The target was a type II toxin-antitoxin system PemK/MazF family toxin from Pseudomonas.

Target sequence: MAKRFIPLPAPGDIVWCKFPETVGTPGPKRRPCLILGVFDDDHRVRVCYGTSRKTGPEEIFSGEFVMDPQDDGFEISGLGPRTKFDLNNTFDLPFTDRWFHPHRATTLPVPPPKMGTLHPSFMQAIRKALGRE

Starting nanobody, numbered sequentially along its chain: QVQLVESGGGLVQAGGSLRLSCVVSGSVFKNYVMGWYRQAPGKQRELVAAIISNGLTFYVDSVKGRFTISKDNAKKTVYLQMNSLKPEDTADYFCNLLKGPFSGDEVWGQGTQVTVSS

A model of the two together, with the target as the first chain:
């Protein structure tokens, strides 16, 4: 059976996720996904889709925001390339090794899927993406 | 249920200092984002500084090195220490709280006026 990752993450954490392309089935690729919410009782998290593709200025649509290597708060994200997150493309997933993958940049014996976290410098971009200017 | 009350504003000479306080009443302990915003007459409200529950901070360029945001969890208070004040810092200062970086649950204080004279 799938093994739980412990501890649960926090909203704003960035994790390696097998983001679904089909409901109920782990996706074929590991993606950086942004934790939007955490559900302690169920050991579940809400994640949104992240991609390094189609990140040019004319390719950022409603509900999306970007973390770029040139942004002051980028380093703590654990991301490598310019990455776009789609806050409207979400799933609620068990926080287990069926749906998430350990991040190799850790020295822990059972490395967690967390690669980094959201810096507060991105809050204005998030508010804009959510329509809360 | 959650309320924010700012204090510490006033009239100060350029080059002086002020410490703003924002006291939180009600239950807020996890995953919050708090910030100070300001609004000068005829201008849009703008972010000045932010702090999240894990202690990470952000400052806009115009205040970096002069302003410091901090928190005291025991007193349920967020502070804005403002040093080397300039007339351009004259504004109403507002405390803001989000119950998480992606939450729509937003709370504003009533504001405290800061006036910096030359």
């Amino acid at each position: 059976m799938a093994k739980r990752f412990i501890p649960l993450p926090a909203p704003g954490d960035i994790v390696w996720c097998k983001f679904p392309e089909t409901v109920g089935t782990p996706g074929p690729k590991r993606r950086p996904c942004l934790i939007l919410g955490v559900f302690d009782d169920d050991h579940r998290v809400r994640v949104c889709y992240g991609t390094s593709r189609k990140t040019g200025p004319e390719e950022i649509f409603s509900g999306e925001f970007v973390m770029d290597p040139q942004d002051d708060g980028f380093e703590i994200s654990g991301l490598g390339p310019r990455t776009k997150f789609d806050l409207n493309n979400t799933f609620d997933l068990p926080f287990t090794d069926r749906w998430f993958h350990p991040h190799r940049a850790t020295t822990l014996p059972v490395p967690p899927p967390k690669m980094g976290t959201l810096h507060p410098s991105f809050m204005q971009a998030i508010r804009k993406a959510l329509g809360r200017e | 249920q959650v309320q924010l009350v700012e204090s510490g504003g006033g009239l100060v000479q350029a080059g002086g200092s002020l410490r703003l306080s924002c006291v939180v009443s009600g239950s807020v302990f996890k995953n919050y984002v708090m910030g100070w915003y300001r609004q000068a007459p005829g201008k849009q409200r703008e972010l000045v500084a932010a702090i999240i529950s894990n202690g990470l901070t952000f400052y806009v360029d115009s205040v970096k090195g002069r302003f410091t945001i901090s928190k005291d969890n025991a007193k349920k208070t967020v502070y804005l220490q403002m040093n080397s004040l300039k007339p351009e810092d004259t504004a109403d200062y507002f405390c803001n709280l989000l119950k998480g970086p992606f939450s729509g649950d937003e709370v504003w204080g009533q504001g405290t006026q800061v006036t910096v004279s030359s």

All structures and binding effects described here come from computation rather than measurement.

Trial 1 evaluated L98R, and the result was predicted to bind more loosely than the starting nanobody, which remained the working design. Leu98, in the binder's CDR3 loop, had only grazed the target's Met123 and Arg127. The new arginine placed a positive charge near Arg127, and the binder's Pro101 lost its contact with Met123. Repulsion between like charges was the likely cost.

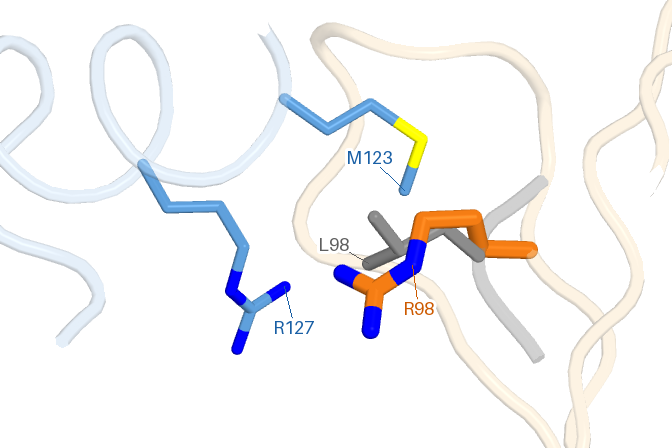
L98R beside the target's Met123 and Arg127, with the old side chain in gray, the new one in orange and target residues in blue. Each close-up shows one of several predicted models, with close polar atoms joined by dashes; a bond that most other predictions lack is treated as absent in the text.

Trial 2, E106Y: predicted binding deteriorated sharply against the working design. Glu106, also in CDR3, had formed a salt bridge with the target's Arg127, a charge pairing that neutral tyrosine cannot make. The variant could not be placed reliably on the target, so its contacts were unknown, but losing the salt bridge was a plausible cause.

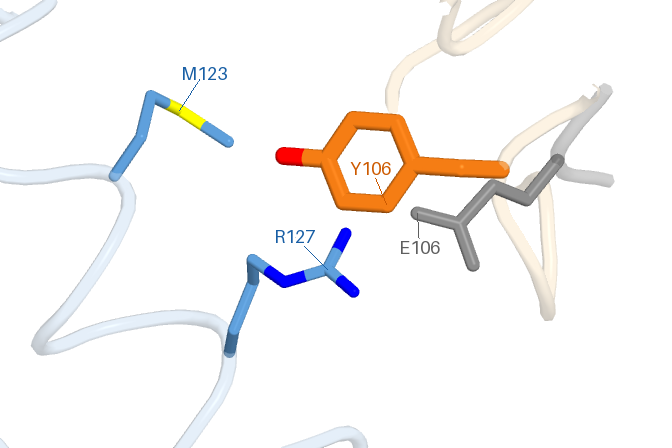
E106Y laid onto the earlier design's pose, with the target's Met123 and Arg127.

In trial 3, computed affinity after G104T turned out higher, and the swap entered the working design. Gly104 in CDR3 had hardly reached the target's Arg132. Threonine rested against that residue and made a backbone hydrogen bond to it, while the binder's Phe102 gave up its own. Since one hydrogen bond replaced another, the gain may have come from the added packing, or from threonine restraining a loop that glycine had left flexible.

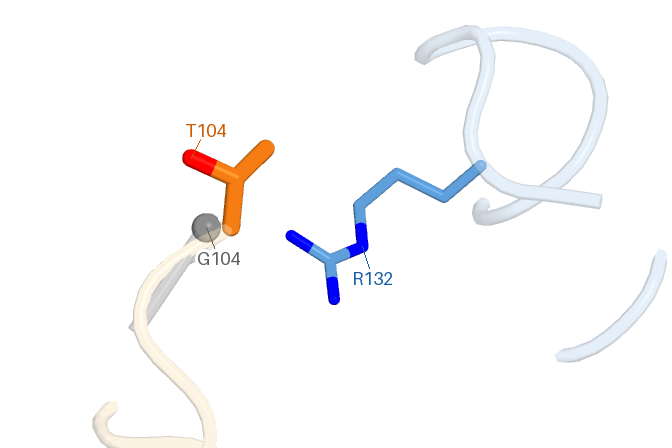
G104T next to the target's Arg132.

In trial 4, the P101K variant's affinity was estimated to be far below that of the working design. Pro101 in CDR3 had lain against the target's Pro11 and Met123, both nonpolar. With lysine there, the binder shifted and the new charge ended up near the target's Arg46. The binder's Trp108 gained contact with Arg127, but its Phe102 left the target's Gly12 and Leu34, and its Lys64 lost a salt bridge to the target's Asp72. A charged side chain seemed poorly suited to this greasy site.

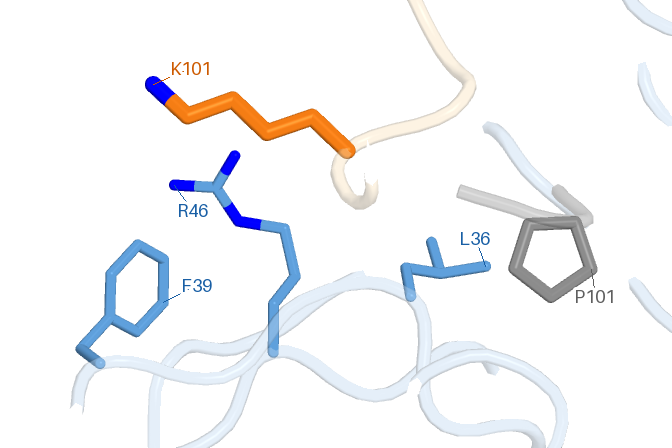
P101K with the target's Leu36, Phe39 and Arg46, the old binder laid onto the new pose.

Trial 5 tested P101S, which gave a much looser predicted binder than the working design. The pose moved again, and Ser101 made a backbone-to-backbone hydrogen bond with the target's Leu36 in place of proline's packing. The binder's Asn31 came away from Pro11, Phe102 came away from Leu34, and the Lys64 salt bridge broke. Serine is uncharged, so the problem shared with lysine was probably the loss of nonpolar contact.

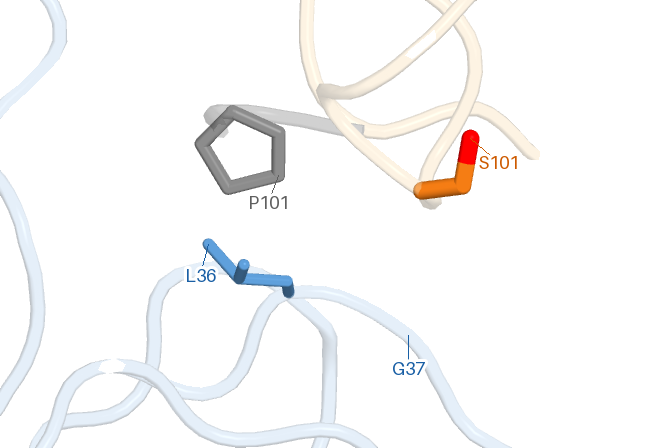
P101S with the target's Leu36 and Gly37, the old binder laid onto the new pose.

Trial 6, P101W: modelled binding improved over the working design, and the swap was carried forward alongside G104T. Where proline had touched Pro11 and Met123, tryptophan spread across the target's Gly12, Leu118, His119, Pro120, Met123 and Ile126, a largely nonpolar patch around the start of a helix. The binder's Leu47 and Ala50 also settled against Met123. Burying this broad surface apparently outweighed the loss of the Lys64 salt bridge, Phe102's contact with Gly12 and Thr104's hydrogen bond to Arg132.

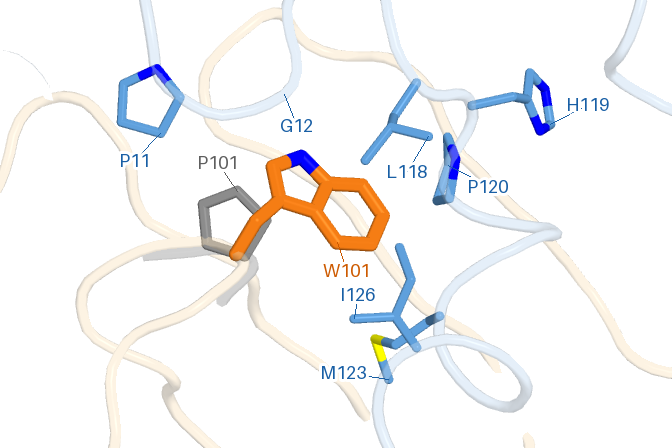
P101W among the target's Pro11, Gly12, Leu118, His119, Pro120, Met123 and Ile126.

In trial 7, predicted affinity after E106D turned out lower than the working design's. Aspartate kept the salt bridge to the target's Arg127. The binder's Phe102 even gained contacts with Gly12 and Leu118, and Thr104 recovered its hydrogen bond, so the contacts did not explain the decline. Taken with E106Y, the result suggested that negative charge mattered most here and that glutamate's extra reach also helped.

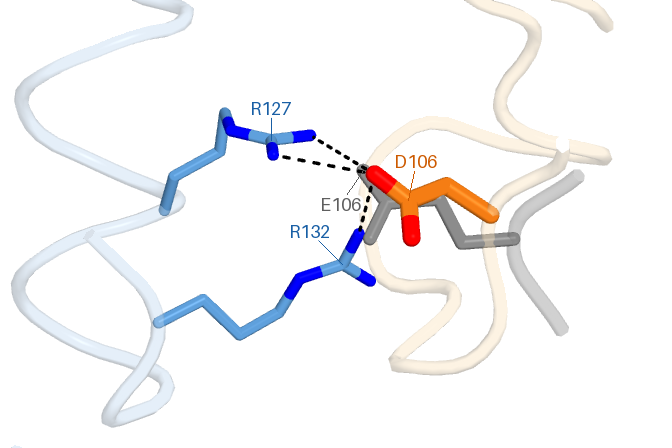
E106D with the target's Arg127 and Arg132.

In trial 8, the I52D variant's affinity was estimated to be below that of the working design. Ile52 in CDR2 had rested on the target's Pro120, and aspartate did too, but a proline ring offers a carboxylate no partner to replace the water it sheds. The binder's Leu47 and Ala50 lost Met123, and its Asp61 approached the target's like-charged Asp72. New contacts from Leu98 to Met123 and from Trp101 to the target's Phe122 evidently did not compensate.

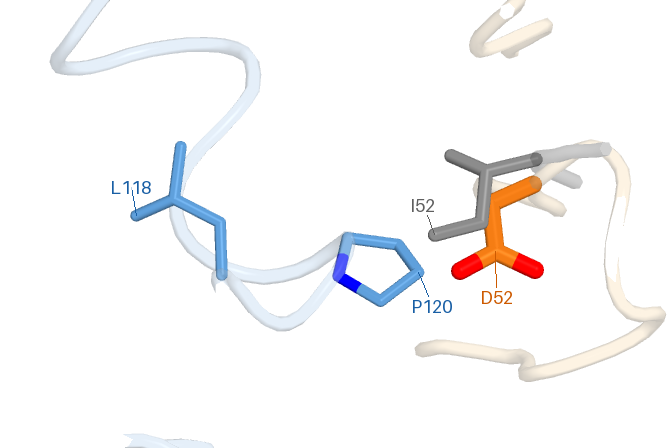
I52D near the target's Leu118 and Pro120.

Trial 9 examined L56A, and the variant was predicted to bind about as tightly as the working design, which kept its leucine. This CDR2 position touched the target's Pro120 with either side chain. Elsewhere, the binder's Thr57 and Phe102 gained backbone hydrogen bonds to the target's His119 and Arg132, respectively, and the Lys64 salt bridge returned, while Phe102 lost the target's Leu87. Either leucine's bulk contributed little or these changes offset its removal.

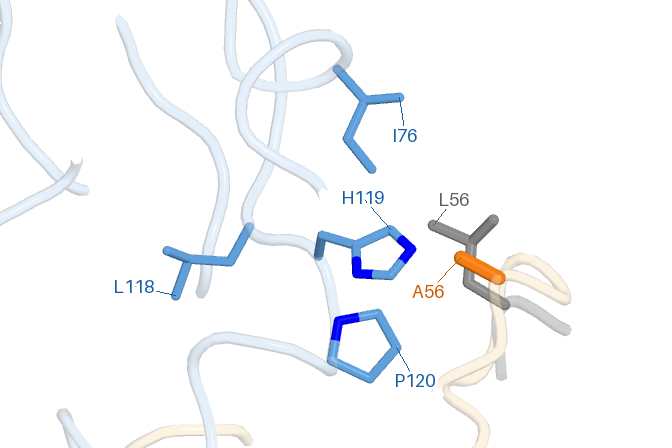
L56A with the target's Ile76, Leu118, His119 and Pro120.

Trial 10, W101T: computed binding fell far below that of the working design. Threonine is much too small to cover the patch that tryptophan had spanned, from the target's Gly12 to Ile126, and no dependable pose emerged. Lysine, serine and threonine had now all fared badly at binder position 101, which pointed to a need for a nonpolar ring, preferably a large one.

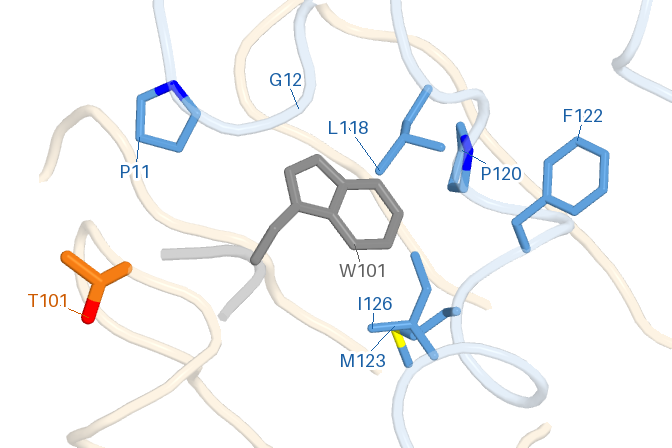
W101T laid onto the earlier design's pose, with the target's Gly12, Leu118, Pro120, Met123 and Ile126 among the residues drawn.

In trial 11, predicted affinity after F102Y turned out much lower than the working design's. Phe102 in CDR3 had nestled among the target's Leu34, Leu36, Leu87 and Ile126. Tyrosine adds only a hydroxyl, yet the variant's position on the target became uncertain. With no trustworthy contacts to inspect, a reasonable inference was that this hydrophobic pocket lacked either room or a hydrogen-bond partner for the hydroxyl.

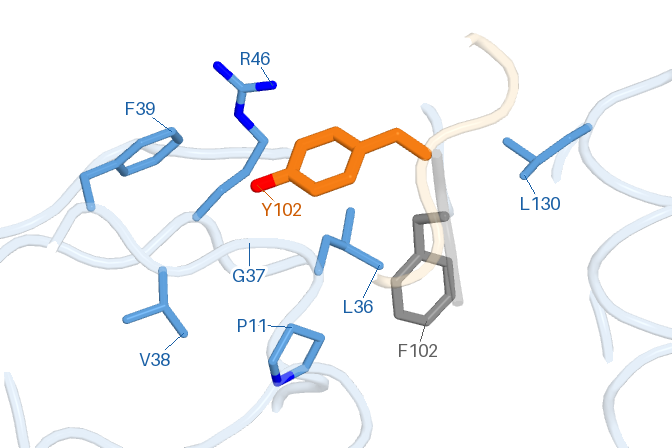
F102Y with nearby target residues including Pro11, Leu36, Phe39, Arg46 and Leu130.

In trial 12, the L56I variant's affinity was estimated to be lower than that of the working design. Isoleucine kept leucine's contact with the target's Pro120 and added His119, but the binder's Ala50 lost Met123. Because alanine had been tolerated here, shape seemed a likelier cause than size. Isoleucine branches close to the backbone and may have nudged CDR2 out of position.

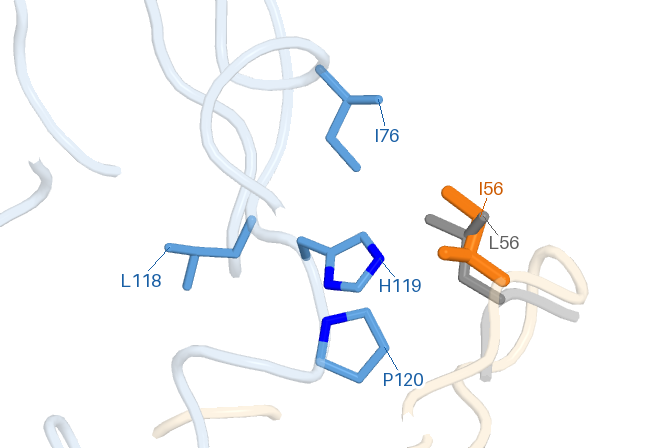
L56I with the target's Ile76, Leu118, His119 and Pro120.

Trial 13 evaluated S103I, yielding a looser predicted binder than the working design. Ser103 in CDR3 had made a backbone hydrogen bond to the target's Arg132, and isoleucine preserved it, so the contacts left the result unexplained. The larger, greasier side chain found no new packing and may simply have suited the loop less well.

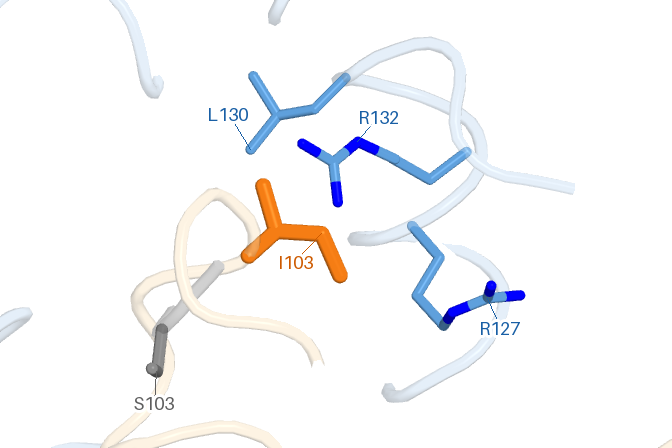
S103I near the target's Arg127, Leu130 and Arg132.

Trial 14, I52A: modelled binding held roughly steady, and the working design stayed as it was. Alanine only brushed the target's Pro120, where isoleucine had made firm contact. The binder's Thr57 gained a backbone hydrogen bond to His119, and Phe102 picked up Gly12 and Leu118 as Trp101 let go of Gly12. This suggested that the earlier I52D penalty came from introducing a charge more than from removing isoleucine.

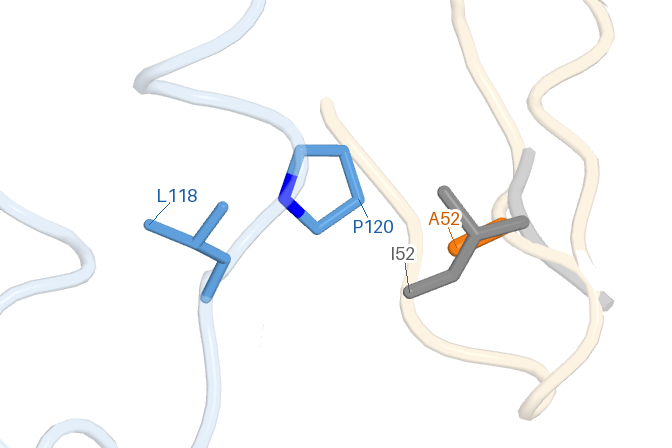
I52A near the target's Leu118 and Pro120.

In trial 15, computed affinity after F58G turned out essentially unchanged, and the swap was not adopted. Phe58 in CDR2 had lain over the target's Pro120 and Ser121, whereas glycine merely skimmed them and His119. The salt bridge from the binder's Lys64 to Asp72 reappeared and may have offset some loss. Even so, this ring seemed far less important than those at positions 101 and 102.

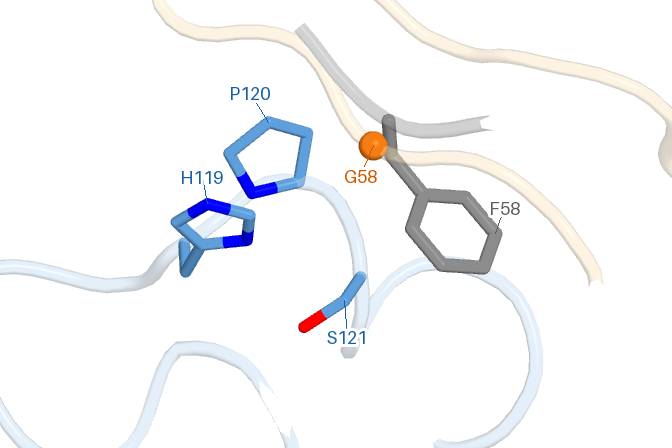
F58G with the target's His119, Pro120 and Ser121.

The best design overall carried G104T+P101W. It was predicted to bind better than the starting nanobody, and its interface was modelled with moderate confidence.

Final sequence: QVQLVESGGGLVQAGGSLRLSCVVSGSVFKNYVMGWYRQAPGKQRELVAAIISNGLTFYVDSVKGRFTISKDNAKKTVYLQMNSLKPEDTADYFCNLLKGWFSTDEVWGQGTQVTVSS

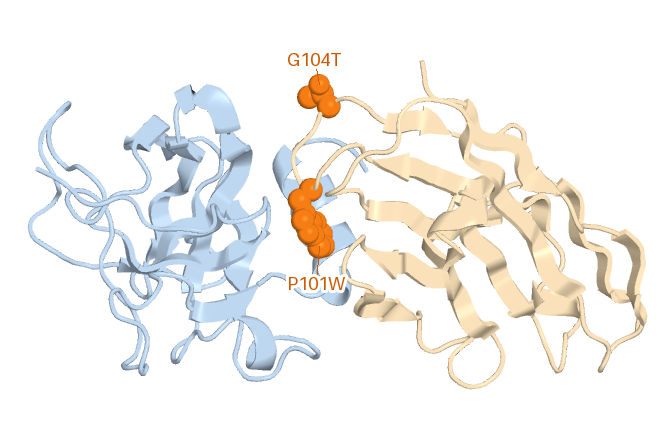
The whole final complex, with the target in pale blue, the binder in pale orange and the side chains changed by G104T+P101W as orange spheres.

The predictions favored a binder anchored by CDR3. They preferred tryptophan at position 101, covering the target's patch around Leu118, Pro120, Met123 and Ile126, and phenylalanine at 102, in the pocket lined by Leu34, Leu36, Leu87 and Ile126. At 106 they favored an acid paired with the target's Arg127, glutamate over aspartate. Near the target's Arg132, serine did better than isoleucine at binder position 103, and threonine better than glycine at 104, although Thr104's hydrogen bond did not persist in the final model.

Around this core, the binder's Val33, Leu47 and Ala50 met the target's Met123, and its Tyr37 hydrogen-bonded to Gln124, though none of these positions was varied. The CDR2 side chains at 52, 56 and 58, over the target's Pro120, could each be trimmed singly with little predicted effect. The predictions argued against polar or charged side chains at binder position 101, a hydroxyl on the ring at 102, loss of the acid at 106, a positive charge at 98, a negative charge at 52 and isoleucine at 56.